# Designing a minibinder for a GmrSD domain protein

The target is the GmrSD restriction endonucleases C-terminal domain-containing protein from Thermococcus celericrescens.

Target sequence: MRGRNVNVLKRSGRQYLFILYLLMAQNGADDWAGHPITRVPYKDLARHHIFPKEFLNQNLVIDDPTDKEIAINNLGNITLIDKHMNSEIGDLPLHNEDAQRYSGEDRGYISKIGLSESTLEKHFIPLDPDLWKLENYEEFLRERMELIYSALKRTYPRITG

Starting binder: MKKISKKVKKLLKEFFKELLKVHGLDDPEERKKIEKYIKKAKNSKDEEELANILIDLFDSTDDKDPSDKKLNELYLAIFYAVFKSKEEE

Here is the predicted structure of the unmutated complex.
Amino acid sequence: MRGRNVNVLKRSGRQYLFILYLLMAQNGADDWAGHPITRVPYKDLARHHIFPKEFLNQNLVIDDPTDKEIAINNLGNITLIDKHMNSEIGDLPLHNEDAQRYSGEDRGYISKIGLSESTLEKHFIPLDPDLWKLENYEEFLRERMELIYSALKRTYPRITG
Amino acid sequence: MKKISKKVKKLLKEFFKELLKVHGLDDPEERKKIEKYIKKAKNSKDEEELANILIDLFDSTDDKDPSDKKLNELYLAIFYAVFKSKEEE
């Protein structure tokens, strides 16, 4: 996972999202609707863009469309949640400032839903709110990937890497 | 181009034993389905194809909480070994 720039929604990237699922399931990650993600089959979990897809399509400046798609669908931007909650979030940004600027909403979804630090940690979402801003998207991806990789190394130390 | 490593092949043998133990003893139809996936996995040409077959197998057999710790650990061990193999390219 170290710096792999892969679209995890394509066949060639499915394995990385599956690793994330197994780590999250092992740690009892919540689906943001009050249940563990293991309550439903893996295929029925929504592939949630942490920075919403349409928000990034409209506002992330990357010249090459292929590179933009890879950045949007990077593992660092994907988590697994309840499909109803995913629909409820829609295109609302996670940070209050971006919600106000781009959506006309008072709060971003982390605050609006009231996602706890424990919930965010089990999804490997960096706790620093500055990283939830569009301007810091690249750093958000890097930080989240490091959290995921560290968890993988910690959980299976006999699998050296 | 990502051929299946010796480490992954070794993990697969242990995985298939555990898979049949967990899912294959009680239901002839389930055992037959699982044996189809085992055959597909053994015939895989590269690690990407293998990974996709194992994810499909997981989707077809996991209706519940992953209560079998050994099987889930073997899933993670195989996928970590596949990841590390790609890292070496």

All structures and binding outcomes here are computed, not measured.

## Helix 3 and the target's R14 and F18

What does I55D/F58M do to the starting binder?

Prediction: Binding is greatly reduced. Binder D55 forms a salt bridge with target R14 but gives up isoleucine's contact with F18. M58 keeps only F18 of the target's aromatic cluster F18, Y21 and Y42, and the binder shifts. The charge pair apparently cannot replace the lost hydrophobic packing.

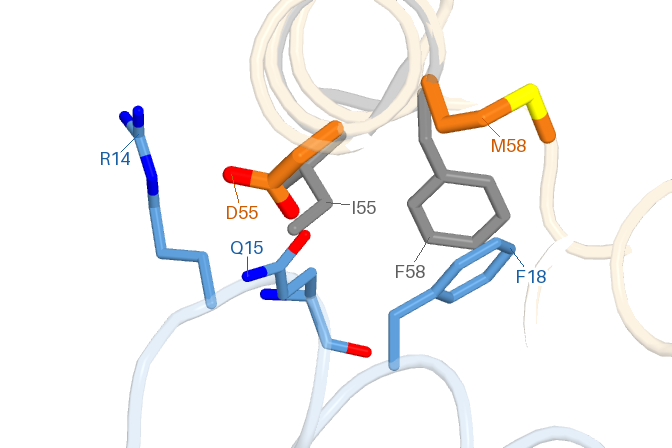
I55D/F58M near target R14, Q15 and F18, with the old binder laid onto the new pose (old side chains gray, new orange, target blue). These views use one predicted model apiece and draw its polar contacts as dashes; the discussion ignores those that don't recur across predictions.

How does I55W/P66H compare with the start?

Prediction: The pair destabilizes the complex. In the binder's loop, H66 trades target T38 for F18 and Y21. W55 leaves R14 and F18 for Q15, and binder N52 loses its hydrogen bond to R14. Tryptophan may be too bulky here.

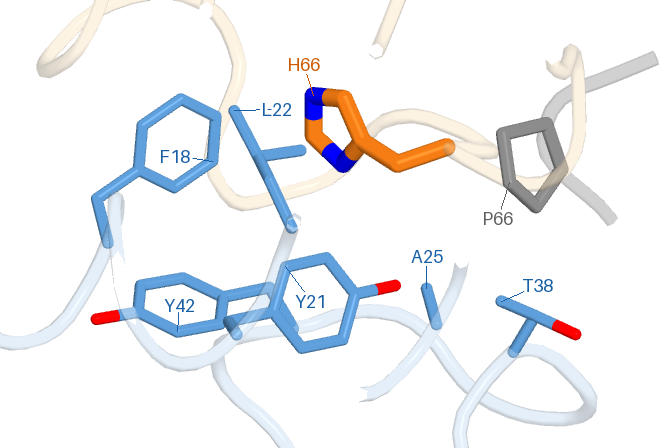
P66H with target F18, Y21, T38 and Y42.

What if I55W comes with N52D instead?

Prediction: This is very harmful, and no reliable binding mode emerges. Aspartate might seem to suit target R11 and R14, which binder N52 touches, but it lacks asparagine's hydrogen-bond donor. Neither substitution can be singled out.

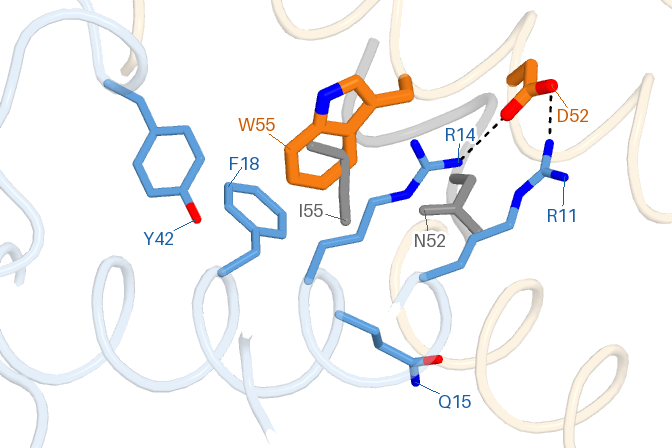
N52D/I55W near target R11, R14, Q15 and F18.

## Helix 4 and the target's hydrophobic face

How does the starting binder respond to D62S/L76Y?

Prediction: Binding is improved, and this candidate becomes the running best. L76 touches only target L22, whereas Y76 spreads across I19, L22, L23, L152, T155 and Y156. On helix 3, S62 settles against target P41, which aspartate only grazes. The ring's broad coverage is the likelier source of the gain, though it is not tested alone.

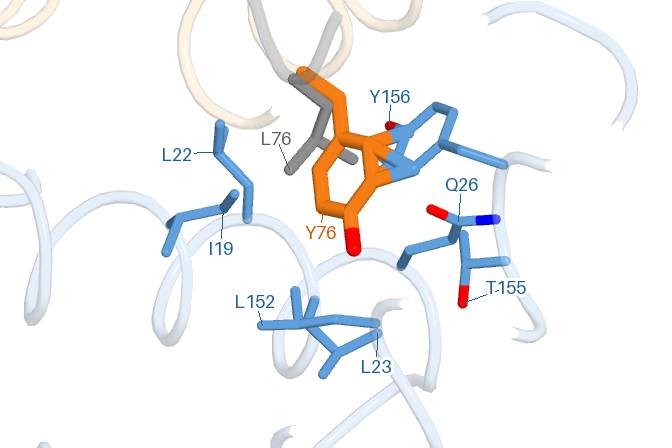
L76Y among target I19, L22, L23, L152, T155 and Y156.

What follows from adding N52Q/F83H?

Prediction: The complex is strongly destabilized. The longer Q52 still hydrogen-bonds to target R14 but loses the bond to R11's backbone. H83 gains a hydrogen bond to target Y16 while surrendering phenylalanine's contacts with I19, Y149 and L152, and the binder shifts. A polar ring probably suits this greasy patch poorly.

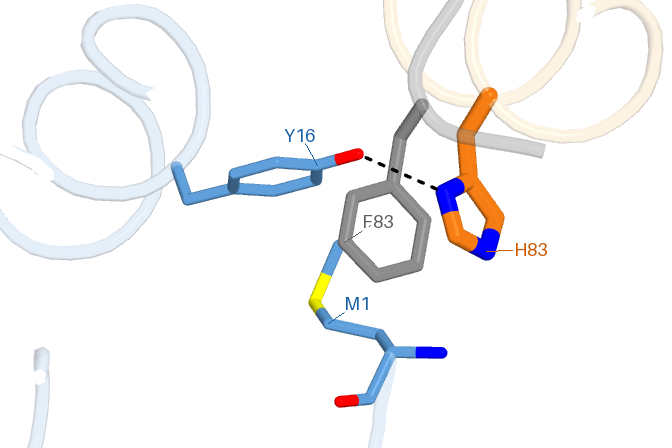
F83H beside target M1 and Y16, with the old binder laid onto the new pose.

What is the effect of Y76W/E87A?

Prediction: Binding is sharply reduced. W76 retains target L22, L23 and Y156 but loses I19, L152 and T155, suggesting that shape matters more than ring size. A87 touches target M1 and cannot make glutamate's hydrogen bond to Y149.

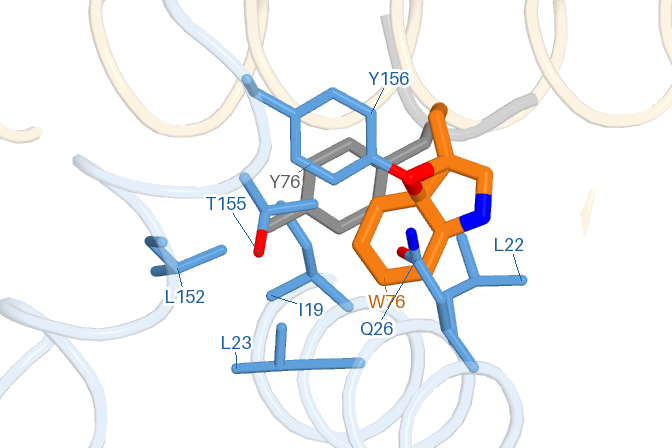
Y76W among target I19, L22, L23, L152, T155 and Y156.

How does the running best fare with F79W/Y80M?

Prediction: These substitutions are very harmful, leaving no dependable pose. In the running best, F79 lies against target Q15, F18 and I19, and Y80 against I19 and L152. Tryptophan may crowd the first site, or flexible methionine may fill the second poorly.

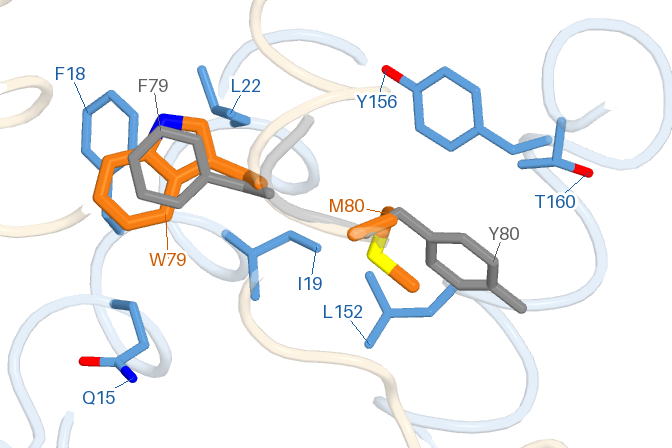
F79W/Y80M laid onto the earlier design's pose, near target Q15, F18, I19 and L152.

And with F79Y/Y80M?

Prediction: Binding is again greatly reduced, with no trustworthy placement. Tyrosine adds only a hydroxyl to binder F79, which could be enough to clash. Both candidates share Y80M, however, so methionine could explain both results.

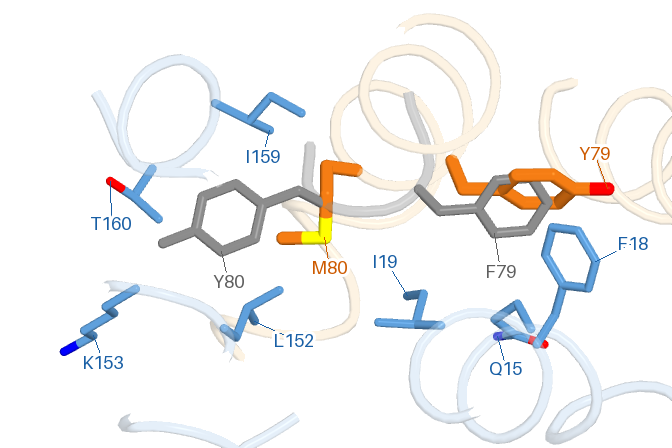
F79Y/Y80M near target Q15, F18, I19 and L152.

What does N52D/F79K do?

Prediction: The complex is severely destabilized, and its arrangement is uncertain. Lysine would bring a charge to the site by target F18 and I19, where burial is likely costly. N52D also appears in an earlier candidate without a reliable pose, so it remains a suspect.

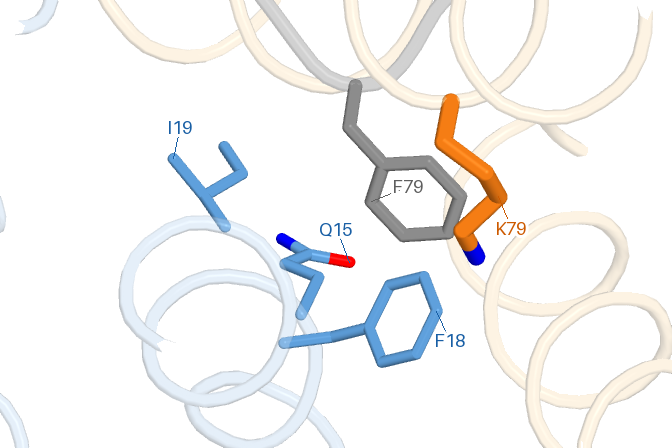
F79K beside target Q15, F18 and I19.

## Packing along helices 3 and 4

What happens with I55L/F58A?

Prediction: Binding is heavily reduced. Binder L55 keeps target R14 and F18 and adds Q15, but A58 cannot reach Y21 or Y42. The binder shifts, and its N52 loses the hydrogen bonds to R11 and R14. Removing the ring is the more plausible cause.

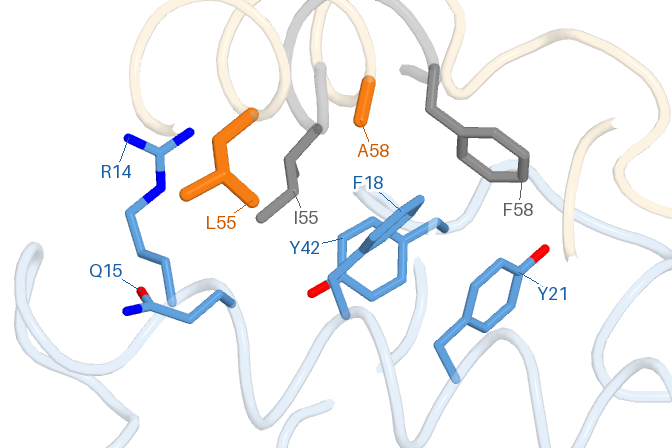
I55L/F58A with target R14, Q15, F18, Y21 and Y42.

How does K84I/E87M compare with the running best?

Prediction: The pair is helpful and is carried forward. Local contacts do not explain why: position 84 has no consistent target partner before or after, and M87 only brushes target M1 while losing the hydrogen bond to Y149. Elsewhere, binder Y76 gains a hydrogen bond to T155's backbone but loses Y156, and binder L11 and A77 reach target G161 and P157, respectively.

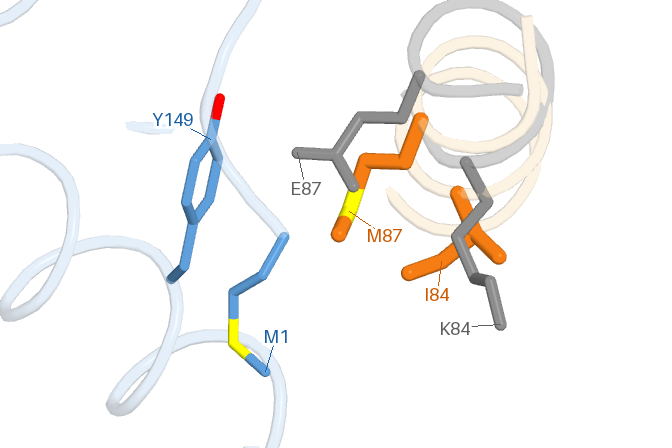
K84I/E87M near target M1 and Y149.

What does A51M/F83L do on that background?

Prediction: It stabilizes the complex, giving a new running best. M51, like alanine, rests on target Q15. L83 keeps target Y16 and I19, adds Q15 and releases Y149 and L152, while binder I84 now meets Y149. Unlike histidine, leucine keeps position 83 nonpolar, and its smaller size may let the helix settle. M51 could also contribute.

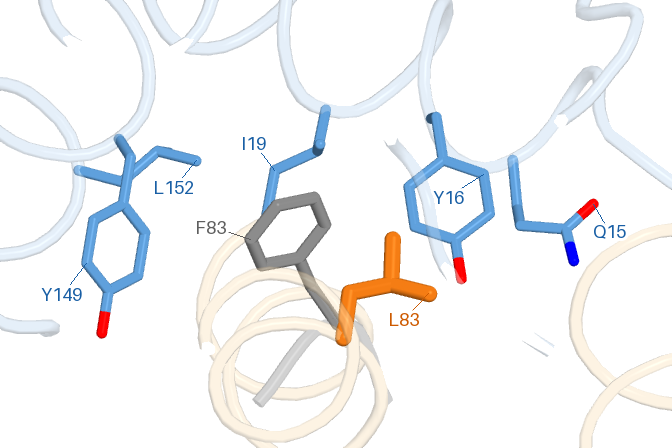
F83L with target Q15, Y16, I19, Y149 and L152.

What is the outcome of F58V/A77I?

Prediction: Binding is reduced. V58 holds target F18 and Y42 but misses Y21, as methionine and alanine do. The bulkier I77 touches target I159 instead of P157, and binder D59 loses its hydrogen bond to K43's backbone. Either substitution could be disturbing the fit.

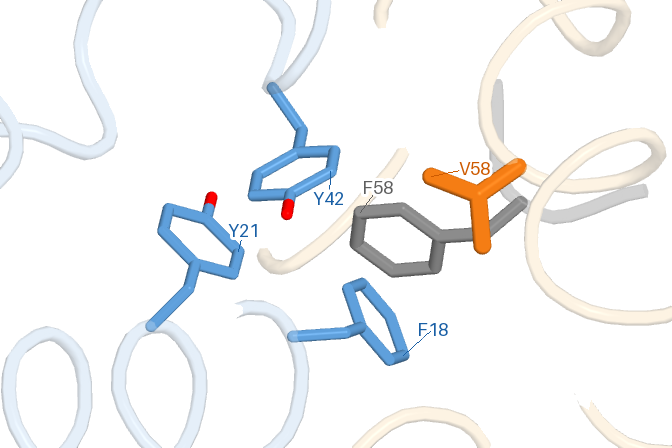
F58V against target F18, Y21 and Y42.

How does D59S/Y76L fare?

Prediction: It is very harmful. S59 loses aspartate's hold on target K43 and barely reaches Y42. L76 touches only target L22 and L23, forfeiting I19, L152, P157 and the hydrogen bond to T155. This fits the earlier gain with tyrosine, although D59S may share responsibility.

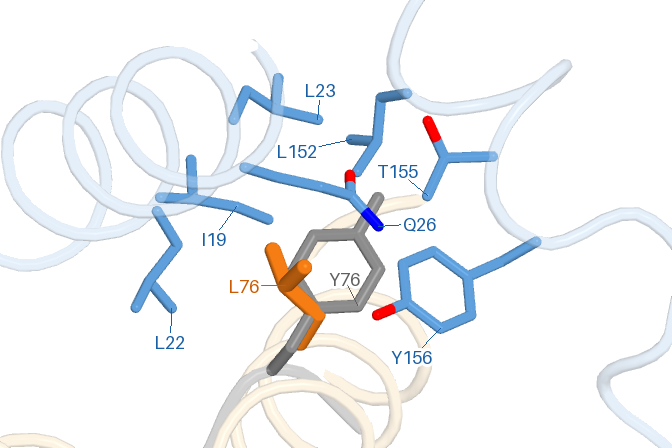
Y76L among target I19, L22, L23, L152 and T155.

## Around the target's tail and Q15

What do L11P/D56V do to the running best?

Prediction: They strongly destabilize the complex. Binder L11, on helix 1, lies against the target's tail at I159, T160 and G161. Proline loses those contacts and may also distort the helix. Uncharged V56 gives up the salt bridges to target R11 and R14.

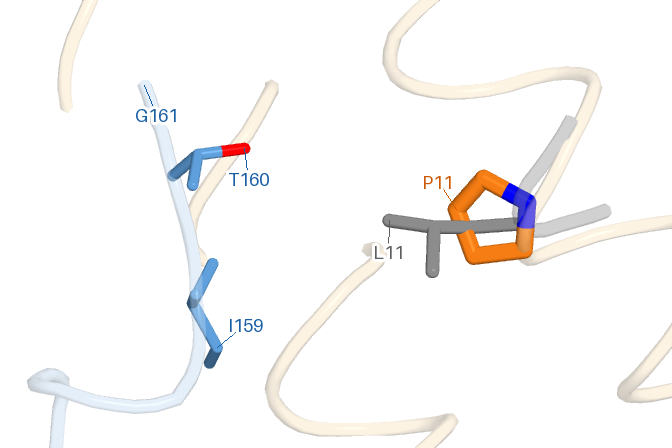
L11P beside target I159, T160 and G161.

What about the charge reversals E73R/E88R?

Prediction: Binding is essentially unchanged, and the running best stays. R73 loses target R158 and only skims I159, while R88 touches target Y149 just as glutamate does. Neither glutamate forms a salt bridge with the target, which may explain the tolerance.

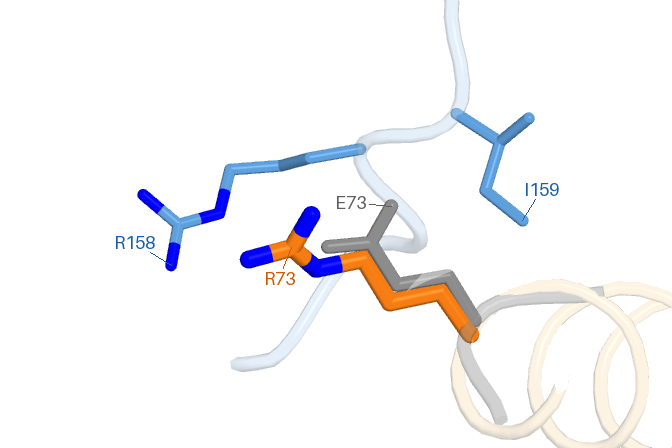
E73R near target R158 and I159.

What does M51L/F79H do?

Prediction: The pair is harmless but brings no clear gain, so it is not kept. L51 preserves the contact with target Q15. H79 loses Q15 yet stays on F18 and I19, perhaps because it is flat, compact and can remain uncharged.

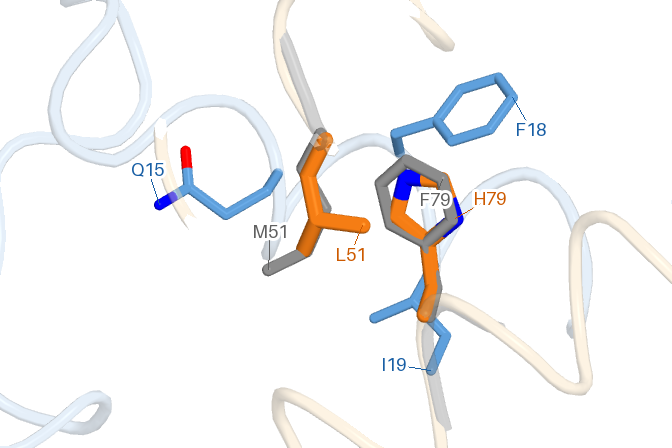
M51L/F79H with target Q15, F18 and I19.

## What the target wants from a binder

The best design carries A51M/D62S/L76Y/F83L/K84I/E87M. Its predicted binding is greatly improved over the start, and its interface is modelled with confidence.

Final sequence: MKKISKKVKKLLKEFFKELLKVHGLDDPEERKKIEKYIKKAKNSKDEEELMNILIDLFDSTSDKDPSDKKLNELYYAIFYAVLISKMEE

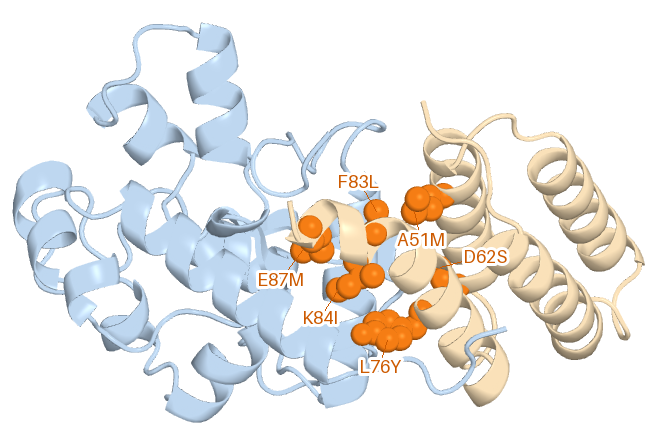
The whole final complex, with the target pale blue, the binder pale orange and side chains that differ from the start as orange spheres.

Because the substitutions come in pairs, preferences at single positions are inferences.

On helix 3, the predictions favor phenylalanine at 58 to span target F18, Y21 and Y42, with isoleucine at 55 against R14 and F18. Polar partners flank them: binder N52 hydrogen-bonds and D56 forms salt bridges to target R11 and R14, while D59 holds K43. Serine at 62 fits against target P41.

On helix 4, they favor tyrosine at 76, which covers target I19, L22 and L152 and bonds to T155's backbone. Position 79 suits a compact ring, phenylalanine or histidine, with tyrosine retained at 80. Nonpolar L83, I84 and M87 together cover target Y16, I19, Y149 and L152. Binder L11 and A77 meet the target's tail. Position 51 accepts methionine or leucine, and 73 and 88 tolerate charge reversal together.

The predictions argue against smaller side chains at 58, aspartate or tryptophan at 55, leucine or tryptophan at 76, and proline at 11. They also disfavor larger or charged residues at 79, methionine at 80, histidine at 83, and disrupting the polar contacts of 52, 56 and 59.